Substitutions at the interface of a nanobody and an HxlR family regulator

The starting design is a 122-residue nanobody whose three complementarity-determining regions (CDRs) rest against helices and an adjoining loop of its target, a DNA-binding HxlR family transcriptional regulator from Actinomycetes. All structures and outcomes described here are computed rather than measured.

Target sequence: MSIAIDVVGGKWKLHLMWVLAEGPQRFGQIRRLLTGVSEKVLAENLRHLEAAGVVHREIYPEIPPRVEYSLTPRGEELSEALSALEAWGDKHRDHVLSCELSTA

Starting design: QVQLQESGGGLVQPGGSLRLSCAASGFYFGYNVMSWVRQAPGEGREWVSRIGLRFGIIYYADSVKGRFTIARDNVKNTLYLLMDSLKSDDTAVYYCARSLRYRVDDGSGVYWGQGTQVTVSS

Predicted complex (target, then binder):
Amino acid sequence: MSIAIDVVGGKWKLHLMWVLAEGPQRFGQIRRLLTGVSEKVLAENLRHLEAAGVVHREIYPEIPPRVEYSLTPRGEELSEALSALEAWGDKHRDHVLSCELSTA
Amino acid sequence: QVQLQESGGGLVQPGGSLRLSCAASGFYFGYNVMSWVRQAPGEGREWVSRIGLRFGIIYYADSVKGRFTIARDNVKNTLYLLMDSLKSDDTAVYYCARSLRYRVDDGSGVYWGQGTQVTVSS
């Protein structure tokens, strides 16, 4: 659990996992899907996920070069595990939200 | 449980059009990708098109790009494949699939429909 949280922790990494779970995507397409993220923050988060071995960056030698991001096999496993957590959250949404005032 | 049922296949002339439908029933978290996959006689299954249910990201195989359109009606929980400019080599059984991963040929985690026959001949 703590290792998985370290990999996807922060505002944007979980969202990136969700986008790439639908298939390979170019940087500009990801940025349009994740409203509010800056280019710098997006690049930093993608680099961290690449370093963790859950995202793959492929460069196609075109003019201009085409760069695509995708999930590695490790990233696909993580995405499936995260889907189970999302399902739990959706199931218990109302209860959890009613209790959030009691947390700091 | 997830159940998938395809319809809309048939016999059509080259250059013709068809609309395939896939009615999905049941609800299952994590199965956020839907695909059309086809299988011609004596051949393996060939991926045709994919749509993600969370973001709506659409992909097409090169062999159908520009001719086929995937669409989803979330209210009716129905997936469509609009096929234009049909060729004889589009003849196949077309399957609807719902999966955990965007690649449907990777084993477990895929629900398949029963398929609908599309035949393109003069």
């Amino acid at each position: 659990m703590s290792i998985a949280i370290d990999v996807v922790g922060g505002k944007w990494k979980l969202h990136l996992m969700w986008v790439l779970a639908e298939g390979p995507q170019r940087f500009g397409q990801i940025r349009r899907l994740l409203t509010g993220v800056s280019e710098k923050v997006l690049a930093e988060n993608l680099r961290h996920l690449e370093a963790a071995g859950v995202v793959h960056r492929e460069i196609y030698p075109e003019i201009p070069p085409r760069v695509e991001y995708s999930l590695t096999p490790r990233g696909e496993e993580l995405s499936e595990a995260l889907s189970a957590l999302e399902a739990w959250g959706d199931k218990h949404r109302d209860h959890v939200l009613s209790c959030e005032l009691s947390t700091a | 449980q997830v159940q998938l049922q395809e319809s809309g296949g048939g016999l059509v002339q080259p250059g013709g059009s068809l609309r395939l439908s896939c009615a999905a029933s049941g609800f299952y978290f994590g199965y956020n990708v839907m695909s059309w996959v086809r299988q011609a006689p004596g051949e393996g299954r060939e991926w045709v098109s994919r749509i993600g249910l969370r973001f709506g990201i659409i992909y097409y195989a090169d062999s159908v790009k520009g001719r086929f359109t995937i669409a989803r009606d979330n209210v009716k929980n129905t997936l469509y494949l609009l096929m234009d400019s049909l060729k004889s080599d589009d003849t196949a059984v077309y399957y609807c699939a719902r999966s955990l991963r965007y690649r449907v040929d990777d084993g477990s985690g895929v629900y398949w429909g029963q398929g609908t026959q599309v035949t393109v001949s003069s």

Numbering is sequential along each chain, and residues belong to the binder unless assigned to the target. CDR2 gathers around target Glu22, with hydrogen bonds from Arg50 and the backbones of Arg54, Phe55 and Ile57, while Tyr59 lies along the loop that follows. In CDR1, Phe29 rests on target Ala87 and Asp90. In CDR3, Arg101 and Arg103 pair with target glutamates.

In the first step, the binder carrying Gly30 to Ala and Leu100 to Asp shows a large loss of predicted affinity against the start. The original residues only graze target Ser83 and Glu80, respectively. The variant cannot be placed reliably, but an aspartate near target Glu80 may be repelled.

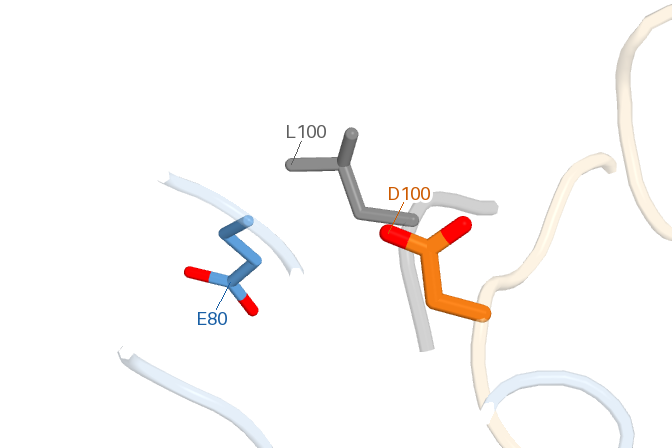
Leu100 to Asp near target Glu80, laid onto the earlier pose, with the old side chain gray, the new one orange and target residues blue. Dashes in these pictures mark polar contacts in a single prediction; the discussion ignores those that don't recur across predictions.

With Arg54 to Tyr and Arg103 to Tyr in place, the binder is expected to bind far worse. The arginines form salt bridges with target Glu86 and Glu76, respectively. No dependable pose emerges, but neutral tyrosines cannot replace either charge pair.

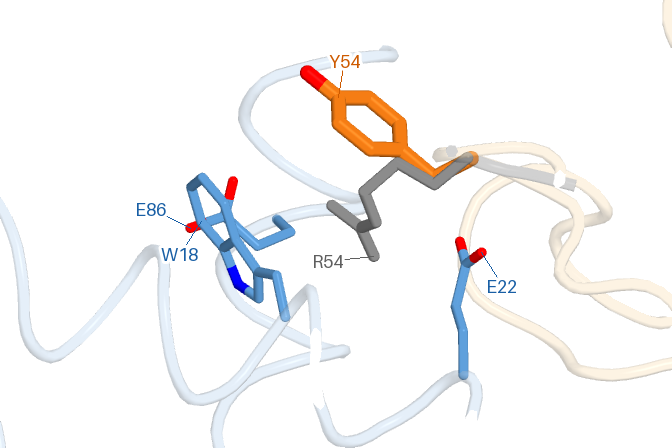
Arg54 to Tyr, with target Trp18, Glu22 and Glu86.

With Arg54 to Leu and Tyr59 to Val, the binder is predicted to underperform the start, and its placement is uncertain. Tyr59 hydrogen bonds to target Gln25 and the backbone of target Gly23 and Pro24. Valine cannot supply those bonds, nor leucine the salt bridge of Arg54.

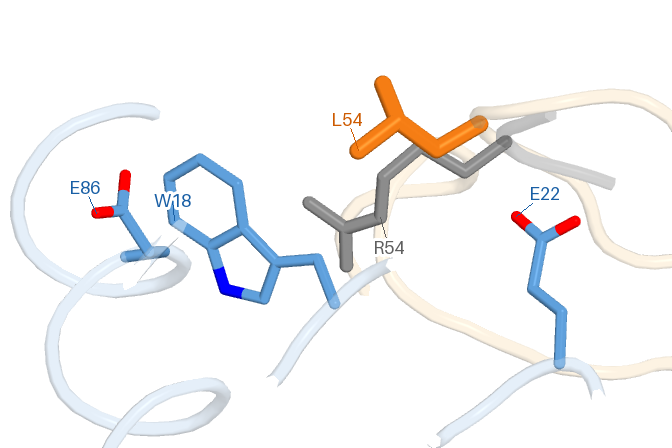
Arg54 to Leu, with target Trp18, Glu22 and Glu86.

Combining Arg54 to Lys with Gly56 to Arg appears to impair modelled binding severely, leaving no reliable pose. Lysine keeps the charge but may fit less well between target Trp18 and Glu86, while replacing Gly56, which skims target Glu22, may strain CDR2.

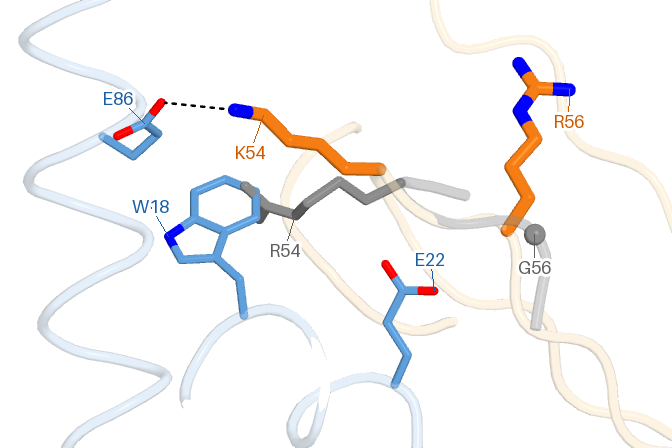
Arg54 to Lys and Gly56 to Arg, with target Trp18, Glu22 and Glu86.

For the variant with Ile57 to Thr and Arg101 to Asn, predicted binding strength stays about the same, so the start is retained. Thr57 trades some packing for a side-chain hydrogen bond to target Glu22. Asn101 gives up salt bridges to target Glu76 and Glu80 but touches target Ala21, and Phe55 reaches target Leu34. Gains and losses may cancel.

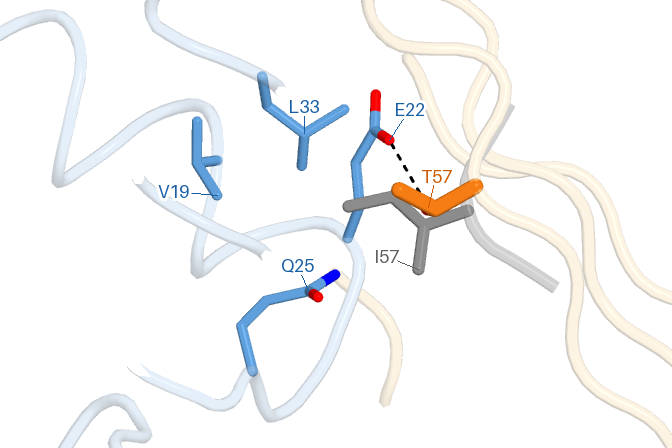
Ile57 to Thr, with target Glu22, Gln25 and Leu33.

Compared with the start, the binder carrying Arg101 to Val and Tyr102 to Gln loses predicted affinity. Val101 touches target Glu76 without a salt bridge. Where tyrosine covers target Glu22, Gly23 and Pro24, glutamine meets only the glycine, so both substitutions may contribute.

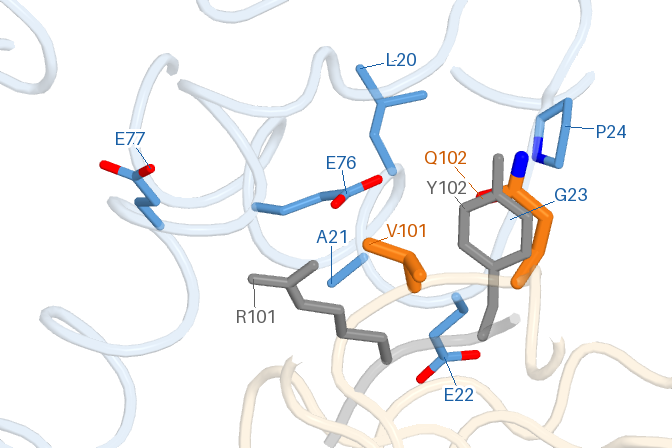
Arg101 to Val and Tyr102 to Gln, with target Glu22, Gly23, Pro24 and Glu76.

With Gly52 to Arg and Tyr59 to Lys, the binder is expected to bind much worse. Its pose is unresolved, but Gly52 lies just beside target Glu22, where arginine may lack room, and lysine removes the ring that covers the target loop.

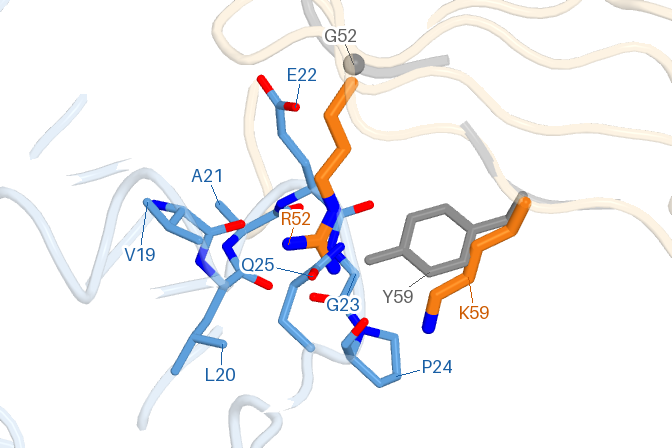
Gly52 to Arg and Tyr59 to Lys, laid onto the earlier pose, with target Val19 through Gln25.

With Ile57 to Met and Tyr59 to Ile, the binder falls far below the start in the predictions. No trustworthy placement is found, though the loss of the Tyr59 ring and hydroxyl is again a plausible cause.

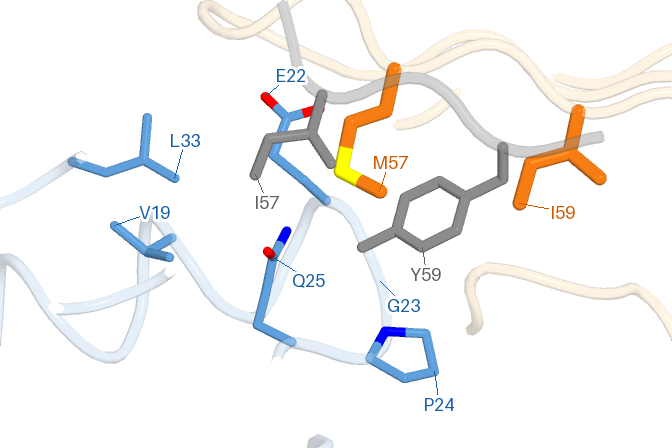
Ile57 to Met and Tyr59 to Ile, with target Glu22 through Gln25 and Leu33.

Pairing Phe29 to Arg with Ile57 to Asn appears to improve modelled binding, and this becomes the best design so far. Where phenylalanine offers only packing, Arg29 hydrogen bonds through its backbone to target Ala87 and Asp90, and Tyr28 settles onto both and target Lys91. Asn57 adds hydrogen bonds to target Glu22 and Gln25. Together these seem to outweigh a lost salt bridge between Arg101 and target Glu76.

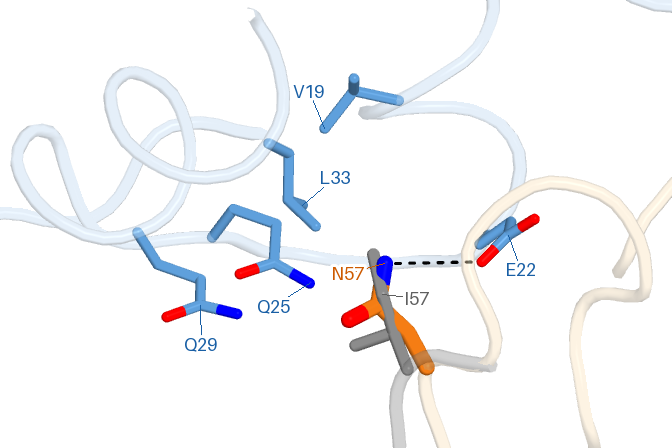
Ile57 to Asn, with target Glu22, Gln25 and Leu33.

For the variant with Asn57 to Tyr and Tyr59 to Met, predicted binding strength shrinks sharply from this new level. The pose is uncertain, but tyrosine may be too bulky at position 57, and methionine cannot reproduce the hydrogen bonds of Tyr59.

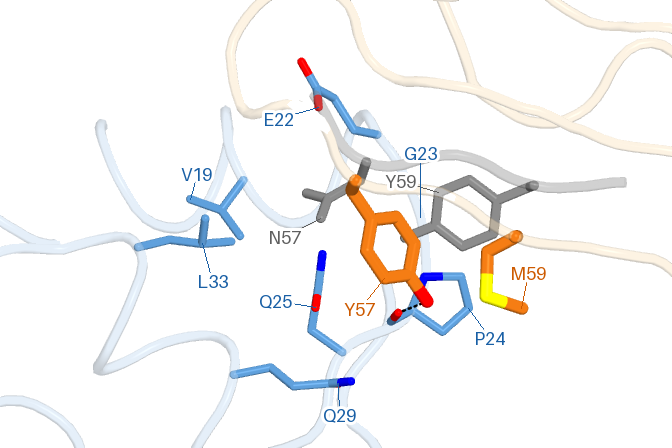
Asn57 to Tyr and Tyr59 to Met, with target Glu22 through Gln25.

The binder carrying Gly30 to Met and Phe55 to Ser shows a large loss of computed affinity and has no settled pose. Phe55 covers the hydrophobic patch of target Trp18, Val19 and Leu33, which serine would probably leave exposed. Methionine may also crowd the target helix near Gly30.

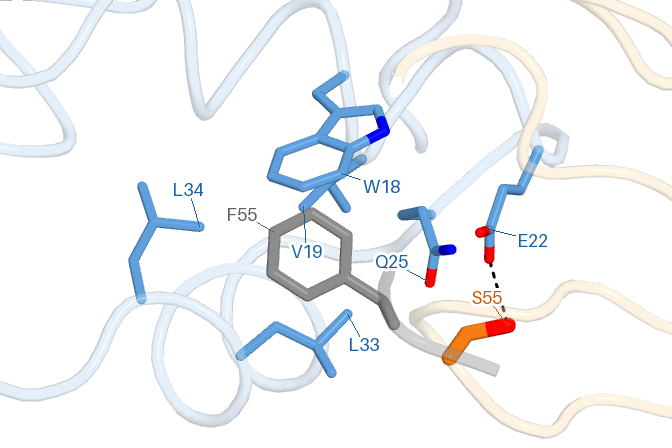
Phe55 to Ser, with target Trp18, Val19, Glu22 and Leu33.

With Tyr28 to Phe and Phe55 to Ile, the binder is expected to bind far worse. Ile55 keeps most of the ring's contacts but misses target Trp18. Phe28 has no stable hold on the target, and Arg29 loses its backbone hydrogen bonds, suggesting that both CDR1 and CDR2 loosen.

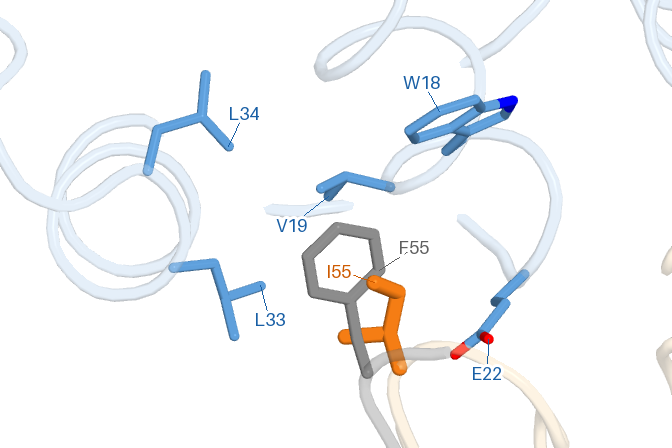
Phe55 to Ile, with target Trp18, Val19, Glu22 and Leu33.

With Tyr28 to Thr and Phe55 to Leu, the binder is predicted to underperform the best design so far by a wide margin. It cannot be positioned with confidence. Leucine is hydrophobic, but may lack the broad face needed against target Trp18.

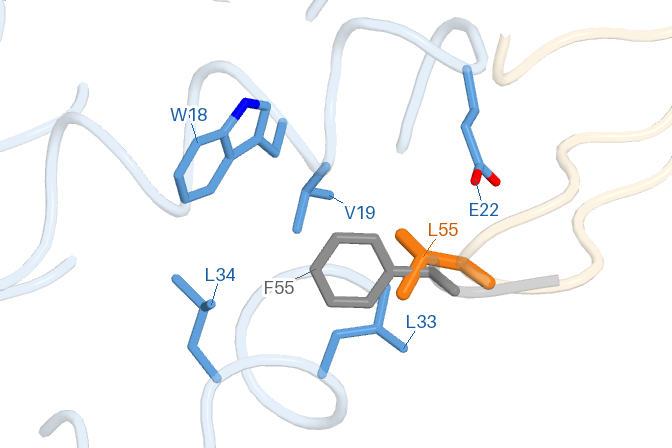
Phe55 to Leu, with target Trp18, Val19, Glu22 and Leu33.

Tyr28 to Thr together with Asn57 to Thr appears to improve modelled binding, and both are carried forward. Thr28 makes no lasting contact, and Thr57 keeps only a hydrogen bond to target Glu22. Arg29, however, exchanges its backbone bonds for a salt bridge to target Asp90, and Arg101 regains its bridge to target Glu76, which may compensate. Since Thr28 is tolerated here, Leu55 probably explains the preceding loss.

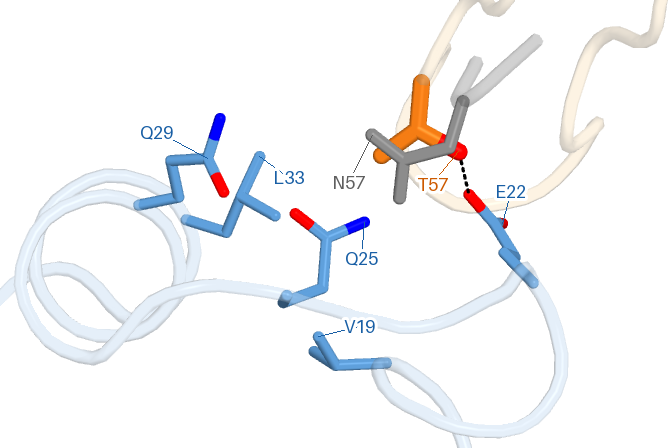
Asn57 to Thr, with target Glu22, Gln25 and Leu33.

For the variant with Gly30 to Ala and Arg54 to Leu, predicted binding strength drops steeply. Ala30 rests on target Ser83. Leu54 retains the backbone bond to target Glu22 but loses both the contact with target Trp18 and the salt bridge to target Glu86, the likelier source of the decline.

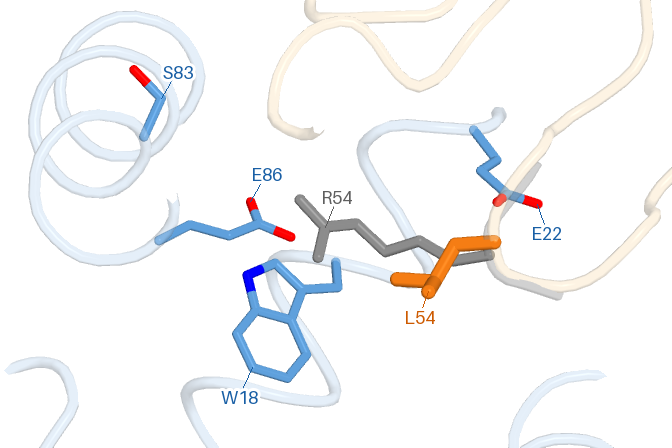
Arg54 to Leu, with target Trp18, Glu22, Ser83 and Glu86.

Compared with the best design so far, the binder carrying Thr28 to Tyr and Arg101 to Asn gains predicted affinity, and both substitutions are kept. Tyr28 returns to target Ala87, Asp90 and Lys91, and Arg29 recovers its backbone bonds in place of its salt bridge. Asn101 forfeits two salt bridges but sits against target Ala21, hydrogen bonding to target Ser79 and the backbone of target Glu76. The shorter side chain may let CDR3 lie closer.

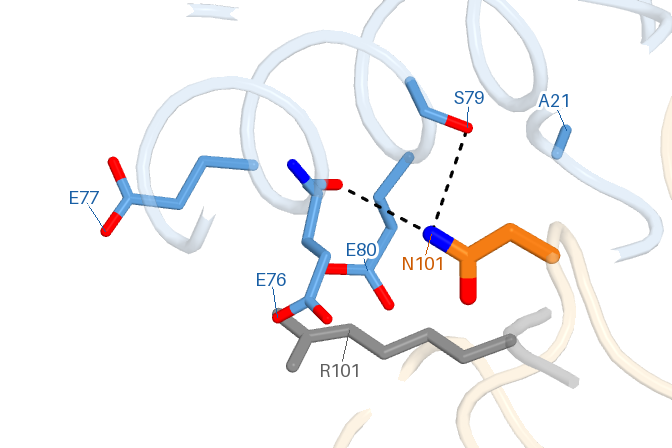
Arg101 to Asn, with target Ala21, Glu76, Ser79 and Glu80.

With Gly56 to Arg and Leu100 to Glu, the binder is expected to bind much worse, and no pose is secure. In the best design so far, Leu100 nestles against target Glu80, Ser83 and Ala84, where another acid would probably be repelled. Arg56 may again distort CDR2.

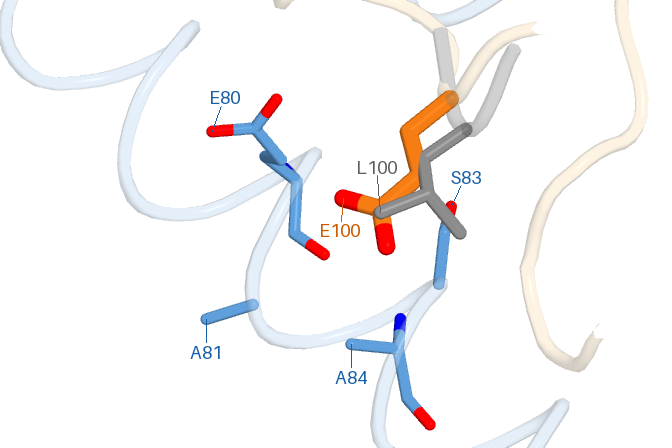
Leu100 to Glu, laid onto the earlier pose, with target Glu80, Ser83 and Ala84.

With Arg29 to Ser and Asn32 to Tyr, the binder is predicted to underperform the best design so far. Ser29 hydrogen bonds to target Asp90, and Tyr32, like asparagine, bonds to target Glu86. Yet the backbone bonds at position 29 and the packing of Tyr28 disappear, suggesting that CDR1 sits less well.

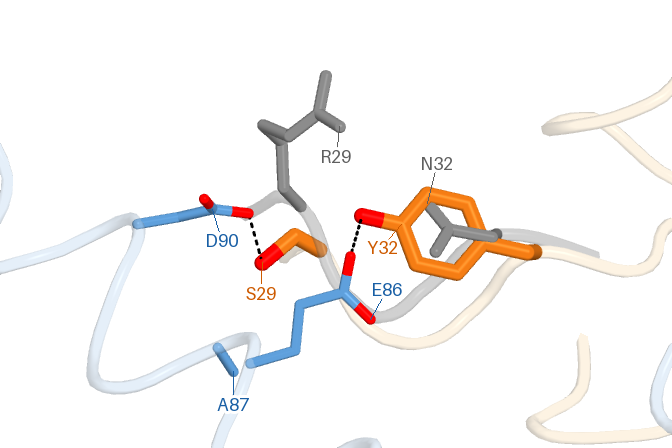
Arg29 to Ser and Asn32 to Tyr, with target Glu86, Ala87 and Asp90.

Combining Asn32 to Asp with Tyr102 to Asn appears to impair modelled binding greatly. Asp32 replaces a hydrogen bond to target Glu86 with a nearby like charge. Asn102 keeps a backbone bond to target Ala21, but of tyrosine's broad packing, which extends to target Leu71 and Glu76, only target Gly23 remains. Tyr28 also disengages, so repulsion and lost packing may both matter.

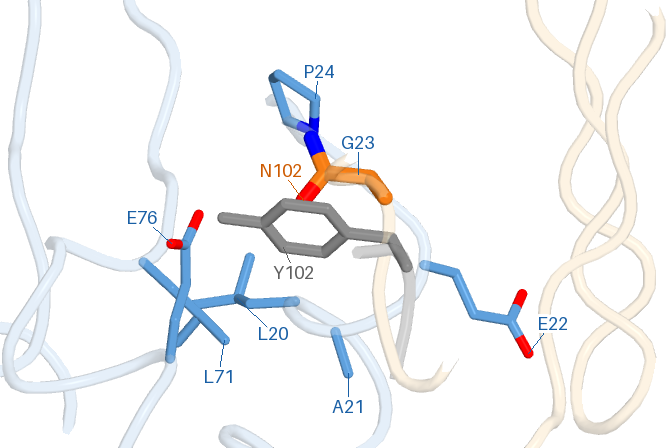
Tyr102 to Asn, with target Ala21, Glu22, Gly23, Leu71 and Glu76.

The best design overall comes from the sixteenth step and differs from the start by Phe29 to Arg, Ile57 to Thr and Arg101 to Asn. It is predicted to bind far better, through a confidently modelled interface. The latter two substitutions make little difference as a pair in the fifth step, which points to Arg29 as important in this combination.

Final design: QVQLQESGGGLVQPGGSLRLSCAASGFYRGYNVMSWVRQAPGEGREWVSRIGLRFGTIYYADSVKGRFTIARDNVKNTLYLLMDSLKSDDTAVYYCARSLNYRVDDGSGVYWGQGTQVTVSS

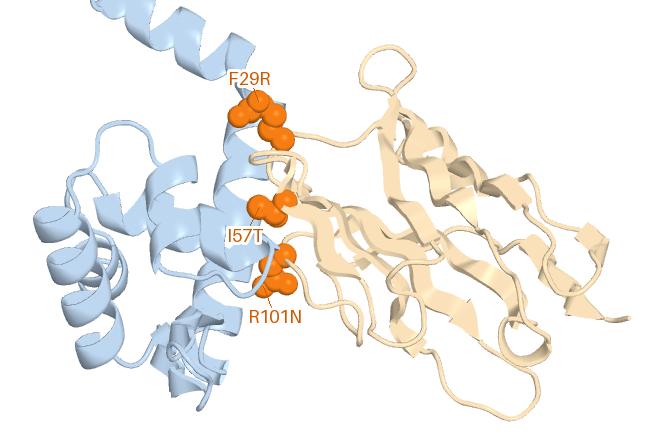
The final complex, with the target pale blue, the binder pale orange and side chains that differ from the start as orange spheres.

The predictions favor a binder that surrounds target Glu22 with hydrogen bonds from CDR2, including those of Arg50 and a small polar residue at position 57. They favor Arg54 between target Trp18 and Glu86, Phe55 on the hydrophobic patch, and Tyr59 and Tyr102 along the target loop. On the target helices they favor Tyr28 with Arg29, neutral Asn32, hydrophobic Leu100, and Asn101 beside positively charged Arg103. Although paired substitutions leave individual effects uncertain, the predictions argue against acids at positions 32 and 100, larger residues in place of Gly30, Gly52 or Gly56, and any of the tested replacements for Arg54, Phe55, Tyr59 or Tyr102.